# Side-chain choices in a minibinder against a bacterial heme-binding protein

The starting design is a 93-residue helical minibinder that lays its first and fourth helices against a bacterial heme-binding protein.

Target sequence: MTKNVLSLAEAELLLDAAQKKSEEFGGIHVICIADDAGYPIALRRLDRGKVTSVQIAENKAFTAAAHRRVTHTFTNTFPGEEAWGIFTQHGGRITVFVGGYPIFVDGKVVGGIGVSGGNGEQDIAVCEAAIESFKLHMEQTGGGVVTIPEAAKKA

Starting design: GLAARLRARRREYIYAYLPALIAQAPPETEEEVQELQAIMDKVVAIPDVDEQIAFLKRVVNDPRYGSHKDILTFQLRWLRHLRAQEEAERAAQ

Predicted complex (target, then binder):
Amino acid sequence: MTKNVLSLAEAELLLDAAQKKSEEFGGIHVICIADDAGYPIALRRLDRGKVTSVQIAENKAFTAAAHRRVTHTFTNTFPGEEAWGIFTQHGGRITVFVGGYPIFVDGKVVGGIGVSGGNGEQDIAVCEAAIESFKLHMEQTGGGVVTIPEAAKKA
Amino acid sequence: GLAARLRARRREYIYAYLPALIAQAPPETEEEVQELQAIMDKVVAIPDVDEQIAFLKRVVNDPRYGSHKDILTFQLRWLRHLRAQEEAERAAQ
């Protein structure tokens, strides 16, 4: 049976790794881990994280899980493009801001991570550090193969 | 000419779509909204898109503007996208 959704324990592992990476940048982030439908499992606002980043991080995690795509890889969603209106879907929860990644196990989305508070490179680095830590954990426990789509690494 | 039309289009896009970006990542105060608008006014005043990108790269990394990082990161990505479009349009001339 394939894994269907992140557990709370797995969300905490992701958050621990994301927090450790964020501390290299000054602890400025809010980090949200969502299930496969995009609903939050856990959220951590670090002490220097801004309150406005809470909803943004949630929206990034939601968008990534629901669309199974890194949030900055939507083409055609820039202003003037065919799909610009995606911002208004789901009560304004869809975002194309950098820092939302789906989490895949054995090719199936099991959740998403959203990170807000840094610049684009910092937010990406926090997402990827969290997913890499989860990948190592799953390898060590035999829990399945974690992947990030190749296009997701290009911002 | 073409260069002037492309600059005017970038200006129009920046101002037309900034309110939607603010709705997605609202600043906490009216002062922060005005600060963001002042940043974008400076971007628009720069005629060359490579220099606009360089300016935004500096601003997105400036701690004074921390509450704007999501919007500024988006604007930087969008300017890079527009630059690529404009290069393709010039090549098609």
């Amino acid at each position: 049976m394939t894994k269907n959704v992140l557990s709370l324990a797995e969300a905490e592992l992701l958050l621990d790794a994301a927090q450790k990476k964020s501390e290299e940048f000054g602890g400025i982030h809010v980090i949200c881990i969502a299930d496969d439908a995009g609903y939050p499992i856990a959220l951590r606002r670090l002490d220097r994280g801004k309150v406005t980043s809470v909803q943004i991080a949630e929206n990034k995690a939601f968008t990534a899980a629901a669309h199974r795509r890194v949030t900055h890889t939507f083409t055609n969603t820039f202003p003037g493009e065919e799909a610009w209106g995606i911002f208004t879907q789901h009560g304004g929860r869809i975002t194309v801001f950098v820092g939302g990644y789906p989490i895949f196990v054995d090719g199936k989305v099991v959740g998403g991570i959203g990170v807000s508070g840094g610049n684009g490179e910092q937010d990406i680095a926090v997402c990827e550090a969290a997913i890499e830590s989860f990948k190592l954990h799953m390898e060590q426990t035999g829990g399945g193969v974690v992947t990030i789509p190749e296009a997701a690494k290009k911002a | 000419g073409l260069a002037a039309r492309l600059r005017a289009r970038r200006r129009e896009y920046i101002y037309a779509y900034l309110p939607a970006l603010i709705a997605q990542a609202p600043p906490e105060t009216e002062e922060e909204v005005q600060e963001l608008q002042a940043i974008m006014d400076k971007v628009v005043a720069i005629p060359d898109v490579d220099e606009q990108i360089a300016f935004l790269k500096r601003v997105v990394n400036d701690p004074r503007y921390g509450s704007h990082k999501d919007i500024l990161t988006f604007q930087l990505r969008w300017l890079r996208h527009l630059r690529a479009q404009e290069e393709a349009e010039r090549a098609a001339q």

The site is mostly loops. Helix 1 of the binder covers target Pro79, Trp84, Phe87 and Phe97, while helix 4 runs from a polar patch around target Lys60 and Ser116, past Phe97, to Phe78 and Glu81.

All structures and outcomes here are computed, and none has been confirmed by experiment. Each mutant is compared with the parent sequence, meaning the best design up to that point.

## 1. Aspartate 70 to leucine

Changing aspartate 70 to leucine in helix 4 is expected to reduce affinity sharply. Asp70 forms a salt bridge with target Lys60 and a hydrogen bond with Ser116, and leucine can supply neither. These bonds probably outweigh any repulsion from nearby target Asp123. The mutant cannot be placed reliably on the target, so its contacts are unknown. Asp70 stays.

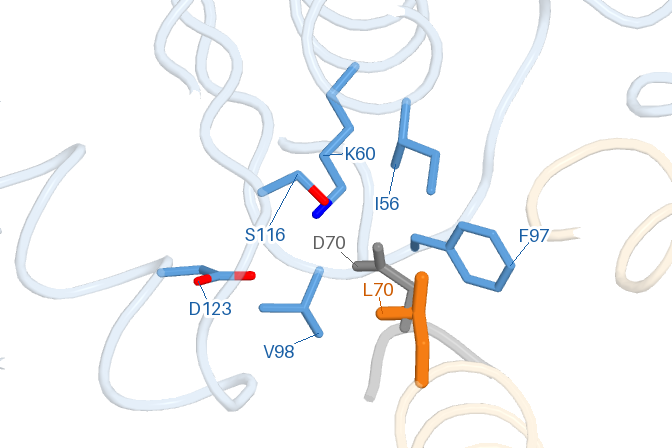
Aspartate 70 to leucine, with the old side chain in gray, the new one in orange and target residues, including Lys60, Ser116 and Asp123, in blue. Throughout, dashed lines are the polar contacts of just the one model drawn; the discussion ignores those that don't recur across predictions.

## 2. Phenylalanine 74 to glutamine, tryptophan 78 to leucine

With phenylalanine 74 to glutamine and tryptophan 78 to leucine, the mutant comes out far ahead in the prediction and becomes the parent sequence. Both old helix 4 rings lie against target Phe78 and Pro79. Gln74 retains only target Phe97, and Leu78 only Phe78.

Meanwhile, binder Tyr13 and Ala16 reach target Pro79, and binder Tyr17 reaches Phe78. Trimming helix 4 may let helix 1 settle against this loop, though neither substitution can be credited alone.

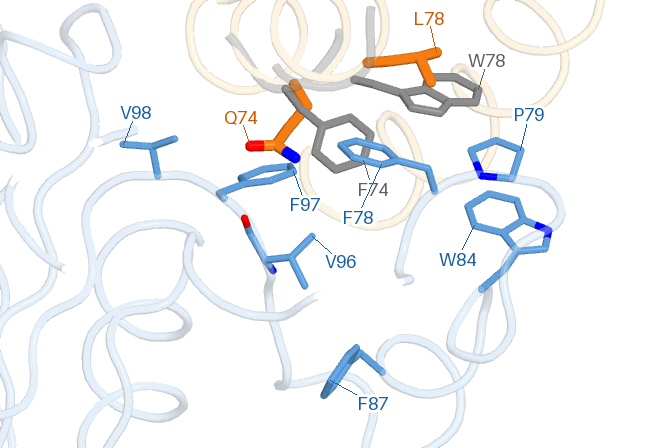
Phenylalanine 74 to glutamine and tryptophan 78 to leucine, beside target Phe78, Pro79 and Phe97.

## 3. Leucine 21 to isoleucine

The helix 1 mutant with leucine 21 to isoleucine is expected to be a weaker binder, so Leu21 remains. Either side chain touches target Phe97. Binder Ala16 loses target Pro79, but other contacts appear, leaving no clear explanation. Isoleucine branches next to the backbone, which may suit this helical position less well.

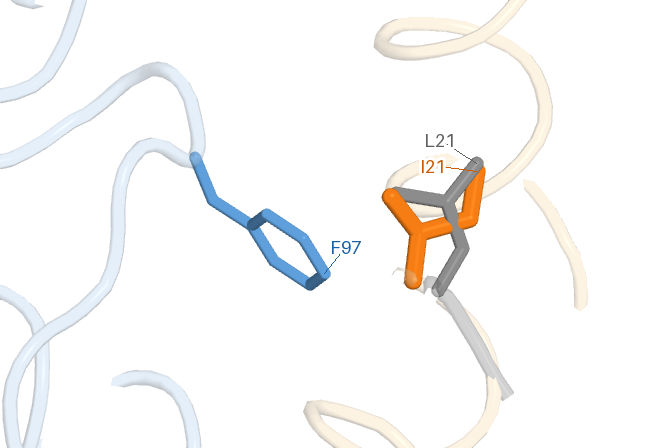
Leucine 21 to isoleucine, next to target Phe97.

## 4. Glutamine 74 to tryptophan, leucine 78 to tyrosine

Combining glutamine 74 to tryptophan with leucine 78 to tyrosine puts the mutant far behind in the prediction, and neither is kept. The new rings both contact target Phe78 and Pro79, while binder Tyr13 and Ala16 lose Pro79. This roughly reverses mutant 2 and suggests that a bulky pair on helix 4 competes with helix 1 for the same loop.

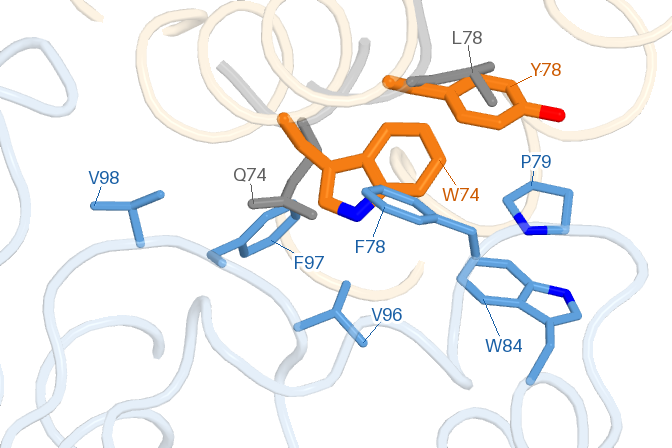
Glutamine 74 to tryptophan and leucine 78 to tyrosine, with target Phe78, Pro79, Val96 and Phe97.

## 5. Glycine 66 to glutamine, glutamine 85 to lysine

Together, glycine 66 to glutamine and glutamine 85 to lysine are expected to enhance affinity, and both are carried forward. The original residues only graze the target. Gln66, in the loop before helix 4, hydrogen-bonds to the backbone of target Ile28 and Arg48 and rests against Ile28 and Lys50. Far along that helix, Lys85 forms a salt bridge with target Glu81. The gain could come from either edge of the interface, or both.

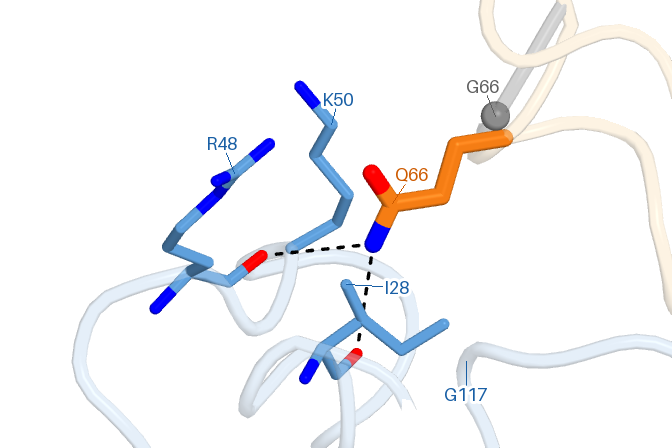
Glycine 66 to glutamine, near target Ile28, Arg48 and Lys50.

## 6. Tyrosine 17 to glutamate, alanine 20 to serine

Pairing tyrosine 17 to glutamate with alanine 20 to serine is expected to reduce affinity, so the parent sequence stands. On helix 1, Glu17 keeps target Pro79 and Trp84 but loses Phe78, and Ser20 hardly reaches target Trp84 and Thr88, which alanine contacts. Both substitutions bring polar groups to a largely hydrophobic surface, a plausible reason for the loss.

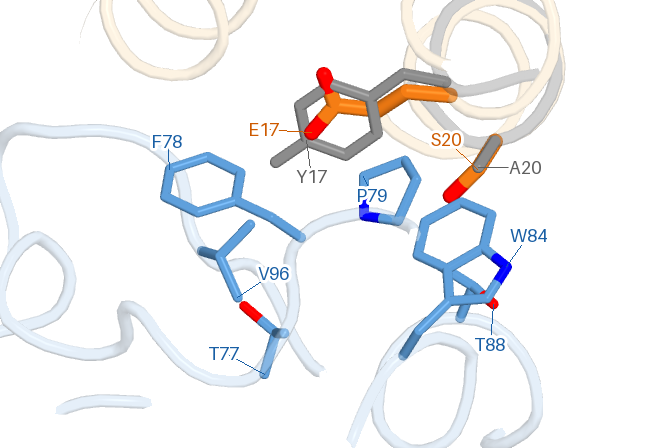
Tyrosine 17 to glutamate and alanine 20 to serine, facing target Phe78, Pro79, Trp84 and Thr88.

## 7. Lysine 42 to glutamate

Switching lysine 42 to glutamate leaves predicted affinity about the same, and the substitution is not adopted. This position is on helix 2, where neither residue has a lasting contact with the target. That probably explains why even a charge reversal is tolerated.

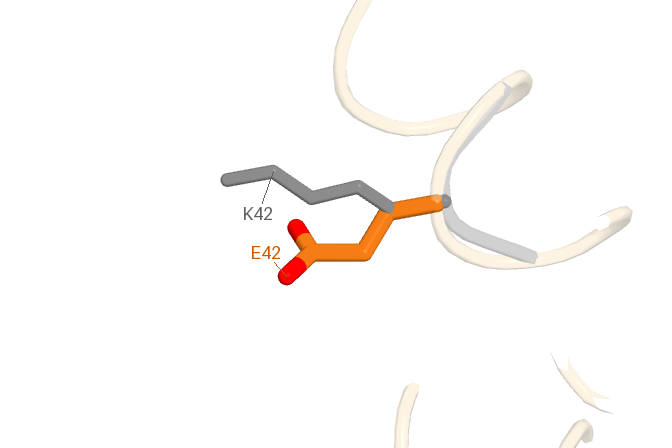
Lysine 42 to glutamate, with no target residue near enough to draw.

## 8. Lysine 69 to histidine

The mutant carrying lysine 69 to histidine comes out behind in the prediction and is set aside. Early in helix 4, Lys69 lies against target Gly118, whereas His69 meets Asn119. Binder Asn61 loses its hydrogen bond to that asparagine, and binder Ala25 and Glu28 lose target Ile56 and Thr52. The rigid ring may disturb the fit at this glycine-rich loop, despite new helix 1 contacts with target Phe87.

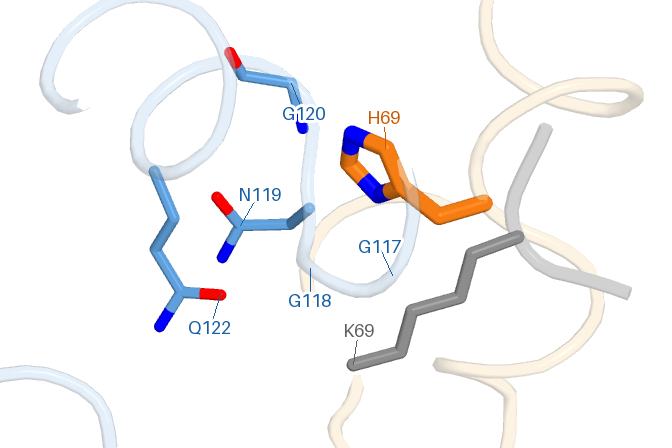
Lysine 69 to histidine, alongside target Gly118, Asn119 and Gly120.

## 9. Glutamine 24 to leucine

Changing glutamine 24 to leucine comes out about level in the prediction, and Gln24 is retained. This helix 1 glutamine hydrogen-bonds to the backbone of target Ile94 and touches Phe97. Leucine gives up the bond but contacts both Phe87 and Phe97, so added hydrophobic contact may offset the lost polar one.

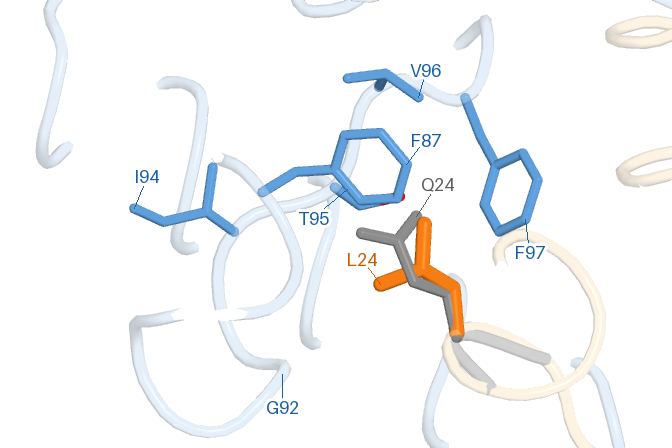
Glutamine 24 to leucine, among target Phe87, Ile94 and Phe97.

## 10. Glutamine 24 to tyrosine, arginine 77 to valine

A mutant with glutamine 24 to tyrosine and arginine 77 to valine is expected to be a much weaker binder and is dropped. Tyr24 hydrogen-bonds to target Asn59 in place of the Ile94 backbone. On helix 4, Arg77 bonds to the backbone of target His72 and also reaches Phe78, Val98 and Ala155, while the short valine keeps only Phe78. Losing arginine's reach is a likely cost, but the tyrosine may contribute too.

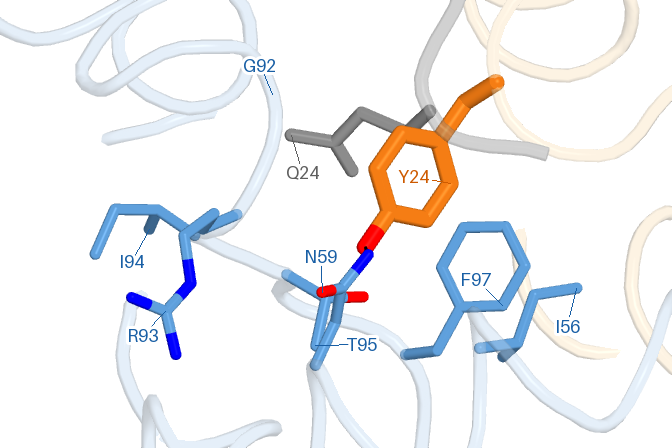
Glutamine 24 to tyrosine, with target Asn59, Ile94, Thr95 and Phe97.

## 11. Tyrosine 17 to leucine, leucine 78 to tyrosine

Making tyrosine 17 to leucine and leucine 78 to tyrosine together is expected to reduce affinity, and the parent sequence is unchanged. Leu17 loses target Phe78, while Tyr78 keeps its own Phe78 contact and adds Pro79, including a hydrogen bond to its backbone. The ring seems more useful on helix 1 than on helix 4, even with that extra bond.

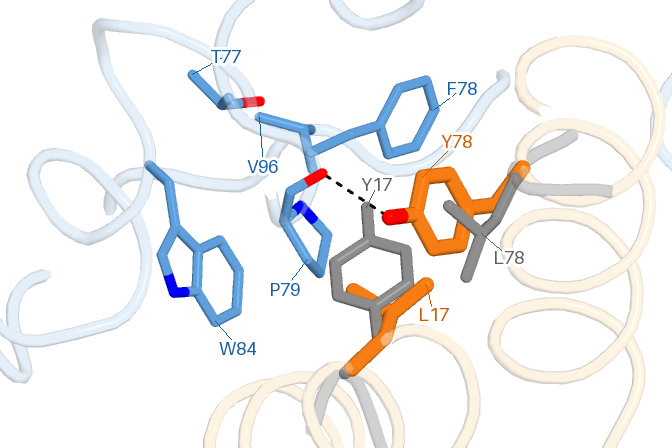
Tyrosine 17 to leucine and leucine 78 to tyrosine, around target Phe78, Pro79 and Trp84.

## 12. Serine 67 to glutamate, lysine 85 to histidine

With serine 67 to glutamate and lysine 85 to histidine, the design falls behind in the prediction, and neither is kept. Like serine, the loop residue Glu67 only brushes target Lys50 and forms no salt bridge. His85, probably mostly uncharged, loses the salt bridge to target Glu81. That loss is the more visible explanation, although it is not tested separately.

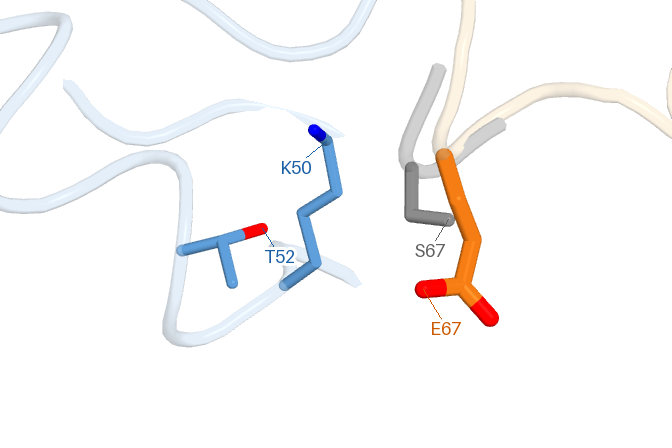
Serine 67 to glutamate, near target Lys50 and Thr52.

## 13. Alanine 16 to glutamate

Affinity is expected to hold about steady on changing alanine 16 to glutamate, so Ala16 stays. From helix 1, alanine scarcely reaches target Trp84, whereas glutamate lies against it and forms a hydrogen bond. The cost of taking water away from a carboxylate may cancel that benefit.

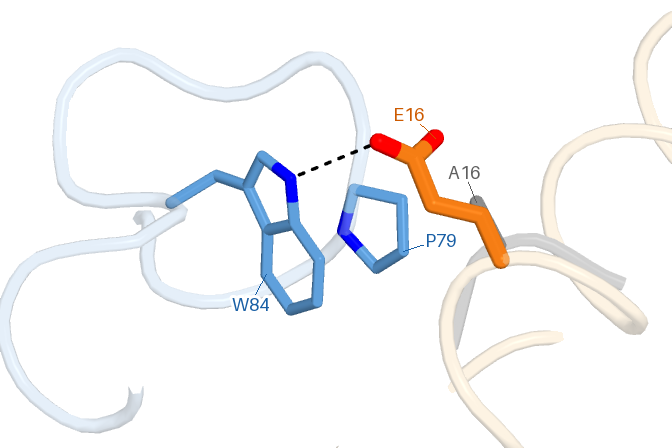
Alanine 16 to glutamate, beside target Pro79 and Trp84.

## 14. Tyrosine 17 to leucine, leucine 21 to phenylalanine

Tyrosine 17 to leucine plus leucine 21 to phenylalanine is expected to reduce affinity greatly, and both are discarded. Leu17 again loses target Phe78. Phe21 adds target Phe87 to its Phe97 contact, but binder Tyr13 and Ala20 lose target Gly80 and Trp84. Moving the bulk along helix 1 may change how it sits, though the individual costs cannot be separated.

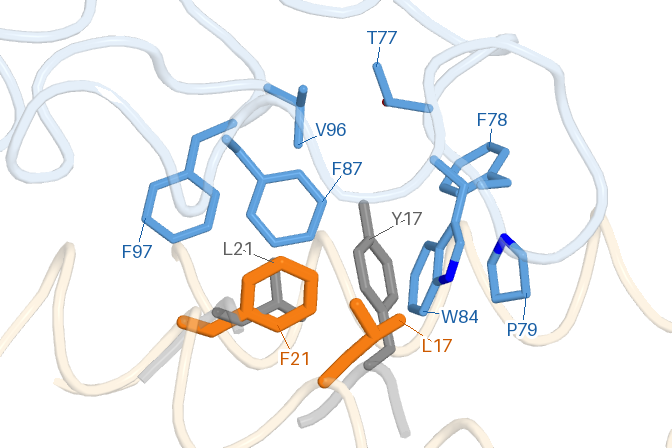
Tyrosine 17 to leucine and leucine 21 to phenylalanine, with target Phe78, Trp84, Phe87 and Phe97.

## 15. Glutamine 24 to leucine, glutamine 74 to isoleucine

The combination of glutamine 24 to leucine and glutamine 74 to isoleucine comes out far behind in the prediction, so both glutamines remain. Leu24 makes the same trade as in mutant 9, and Ile74 touches target Val96 and Phe97 just as glutamine does. Yet the binder shifts, with its Ala20, Ala25 and Glu28 losing target Trp84, Ile56 and Thr52.

Because Leu24 alone is neutral in the same parent sequence, suspicion falls on Ile74 or on the pairing. A nonpolar, branched side chain may fit here less well than flexible glutamine.

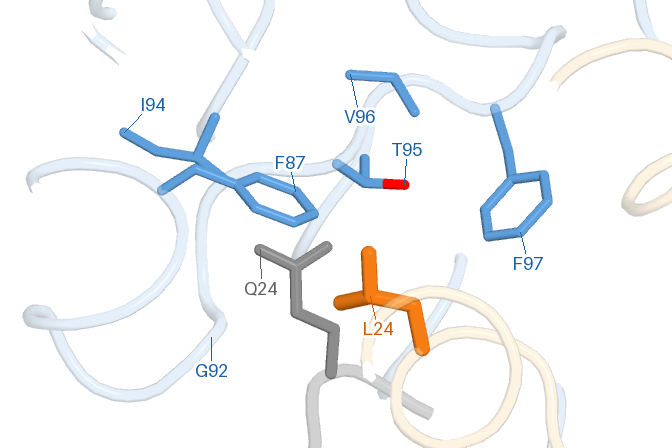
Glutamine 24 to leucine, shown with target Phe87, Gly92, Ile94 and Phe97.

## 16. Lysine 69 to glycine

The mutant with lysine 69 to glycine is expected to be a stronger binder and becomes the parent sequence. Gly69 itself only skims target Gly118 and Asn119. However, the backbone of binder Val60 now hydrogen-bonds to Asn119, and binder Thr73 bonds to the backbone of target Gly120, although binder Gln66 loses its hydrogen bonds. Removing the side chain may allow a closer approach to this loop than lysine or histidine permits.

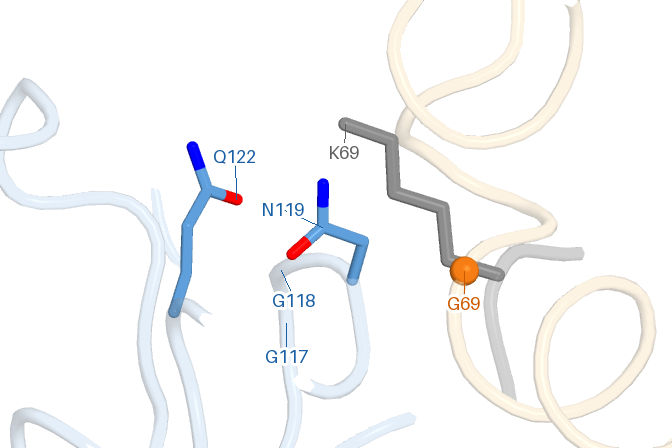
Lysine 69 to glycine, opposite target Gly117, Gly118 and Asn119.

## 17. Aspartate 70 to arginine, leucine 78 to glutamate

Introducing aspartate 70 to arginine with leucine 78 to glutamate is expected to give a far weaker binder, and neither is adopted. Arg70 hydrogen-bonds to target Ser53 but gives up the Lys60 salt bridge and the Ser116 bond. Glu78 sets a charge against hydrophobic target Phe78 and Pro79. Either could hurt, and mutant 1 supports a cost for losing the aspartate.

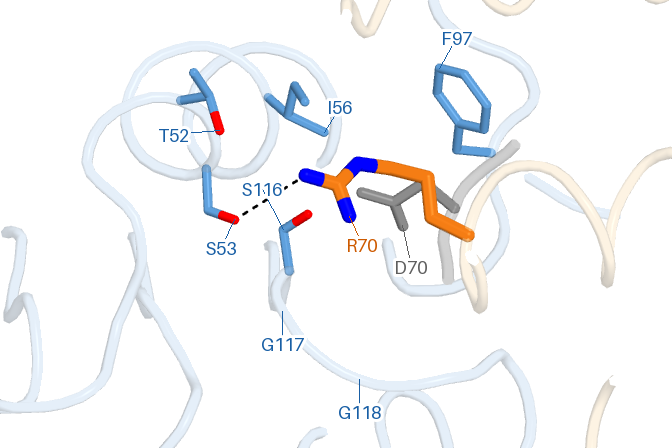
Aspartate 70 to arginine, near target Ser53, Ile56, Phe97 and Ser116.

## What this target wants from a binder

The best design is mutant 16, which comes out far ahead of the start in the prediction and has a confidently modelled interface. It carries glycine 66 to glutamine, lysine 69 to glycine, phenylalanine 74 to glutamine, tryptophan 78 to leucine and glutamine 85 to lysine.

Final sequence: GLAARLRARRREYIYAYLPALIAQAPPETEEEVQELQAIMDKVVAIPDVDEQIAFLKRVVNDPRYQSHGDILTQQLRLLRHLRAKEEAERAAQ

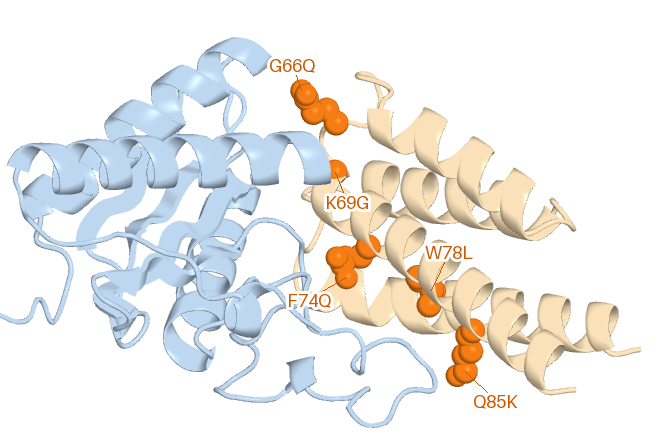
The whole final complex, with the target in pale blue, the binder in pale orange and side chains that differ from the start as orange spheres.

On helix 1, the predictions favor a hydrophobic face over target Phe78, Pro79, Trp84, Phe87 and Phe97, built from aromatic Tyr17, small Ala20 and Leu21. Of these, only Leu21 is tested alone. Binder position 24 accepts glutamine or, as a single substitution, leucine.

On helix 4, they favor polar anchors: Asp70 for target Lys60 and Ser116, Arg77 for the backbone of target His72, and Lys85 for target Glu81. They also favor modest bulk, with Gly69 facing the glycine-rich loop, flexible Gln74 beside target Val96 and Phe97, and Leu78 against target Phe78. In the preceding binder loop, Gln66 reaches target Ile28. Apart from positions 69 and 70, these preferences rest on paired substitutions.

The predictions argue against replacing binder Asp70, putting histidine at 69 or isoleucine at 21, making 17 and 20 more polar together, and filling both 74 and 78 with aromatic rings. At this site, a side chain that gains contacts for itself can cost the rest of the binder its fit.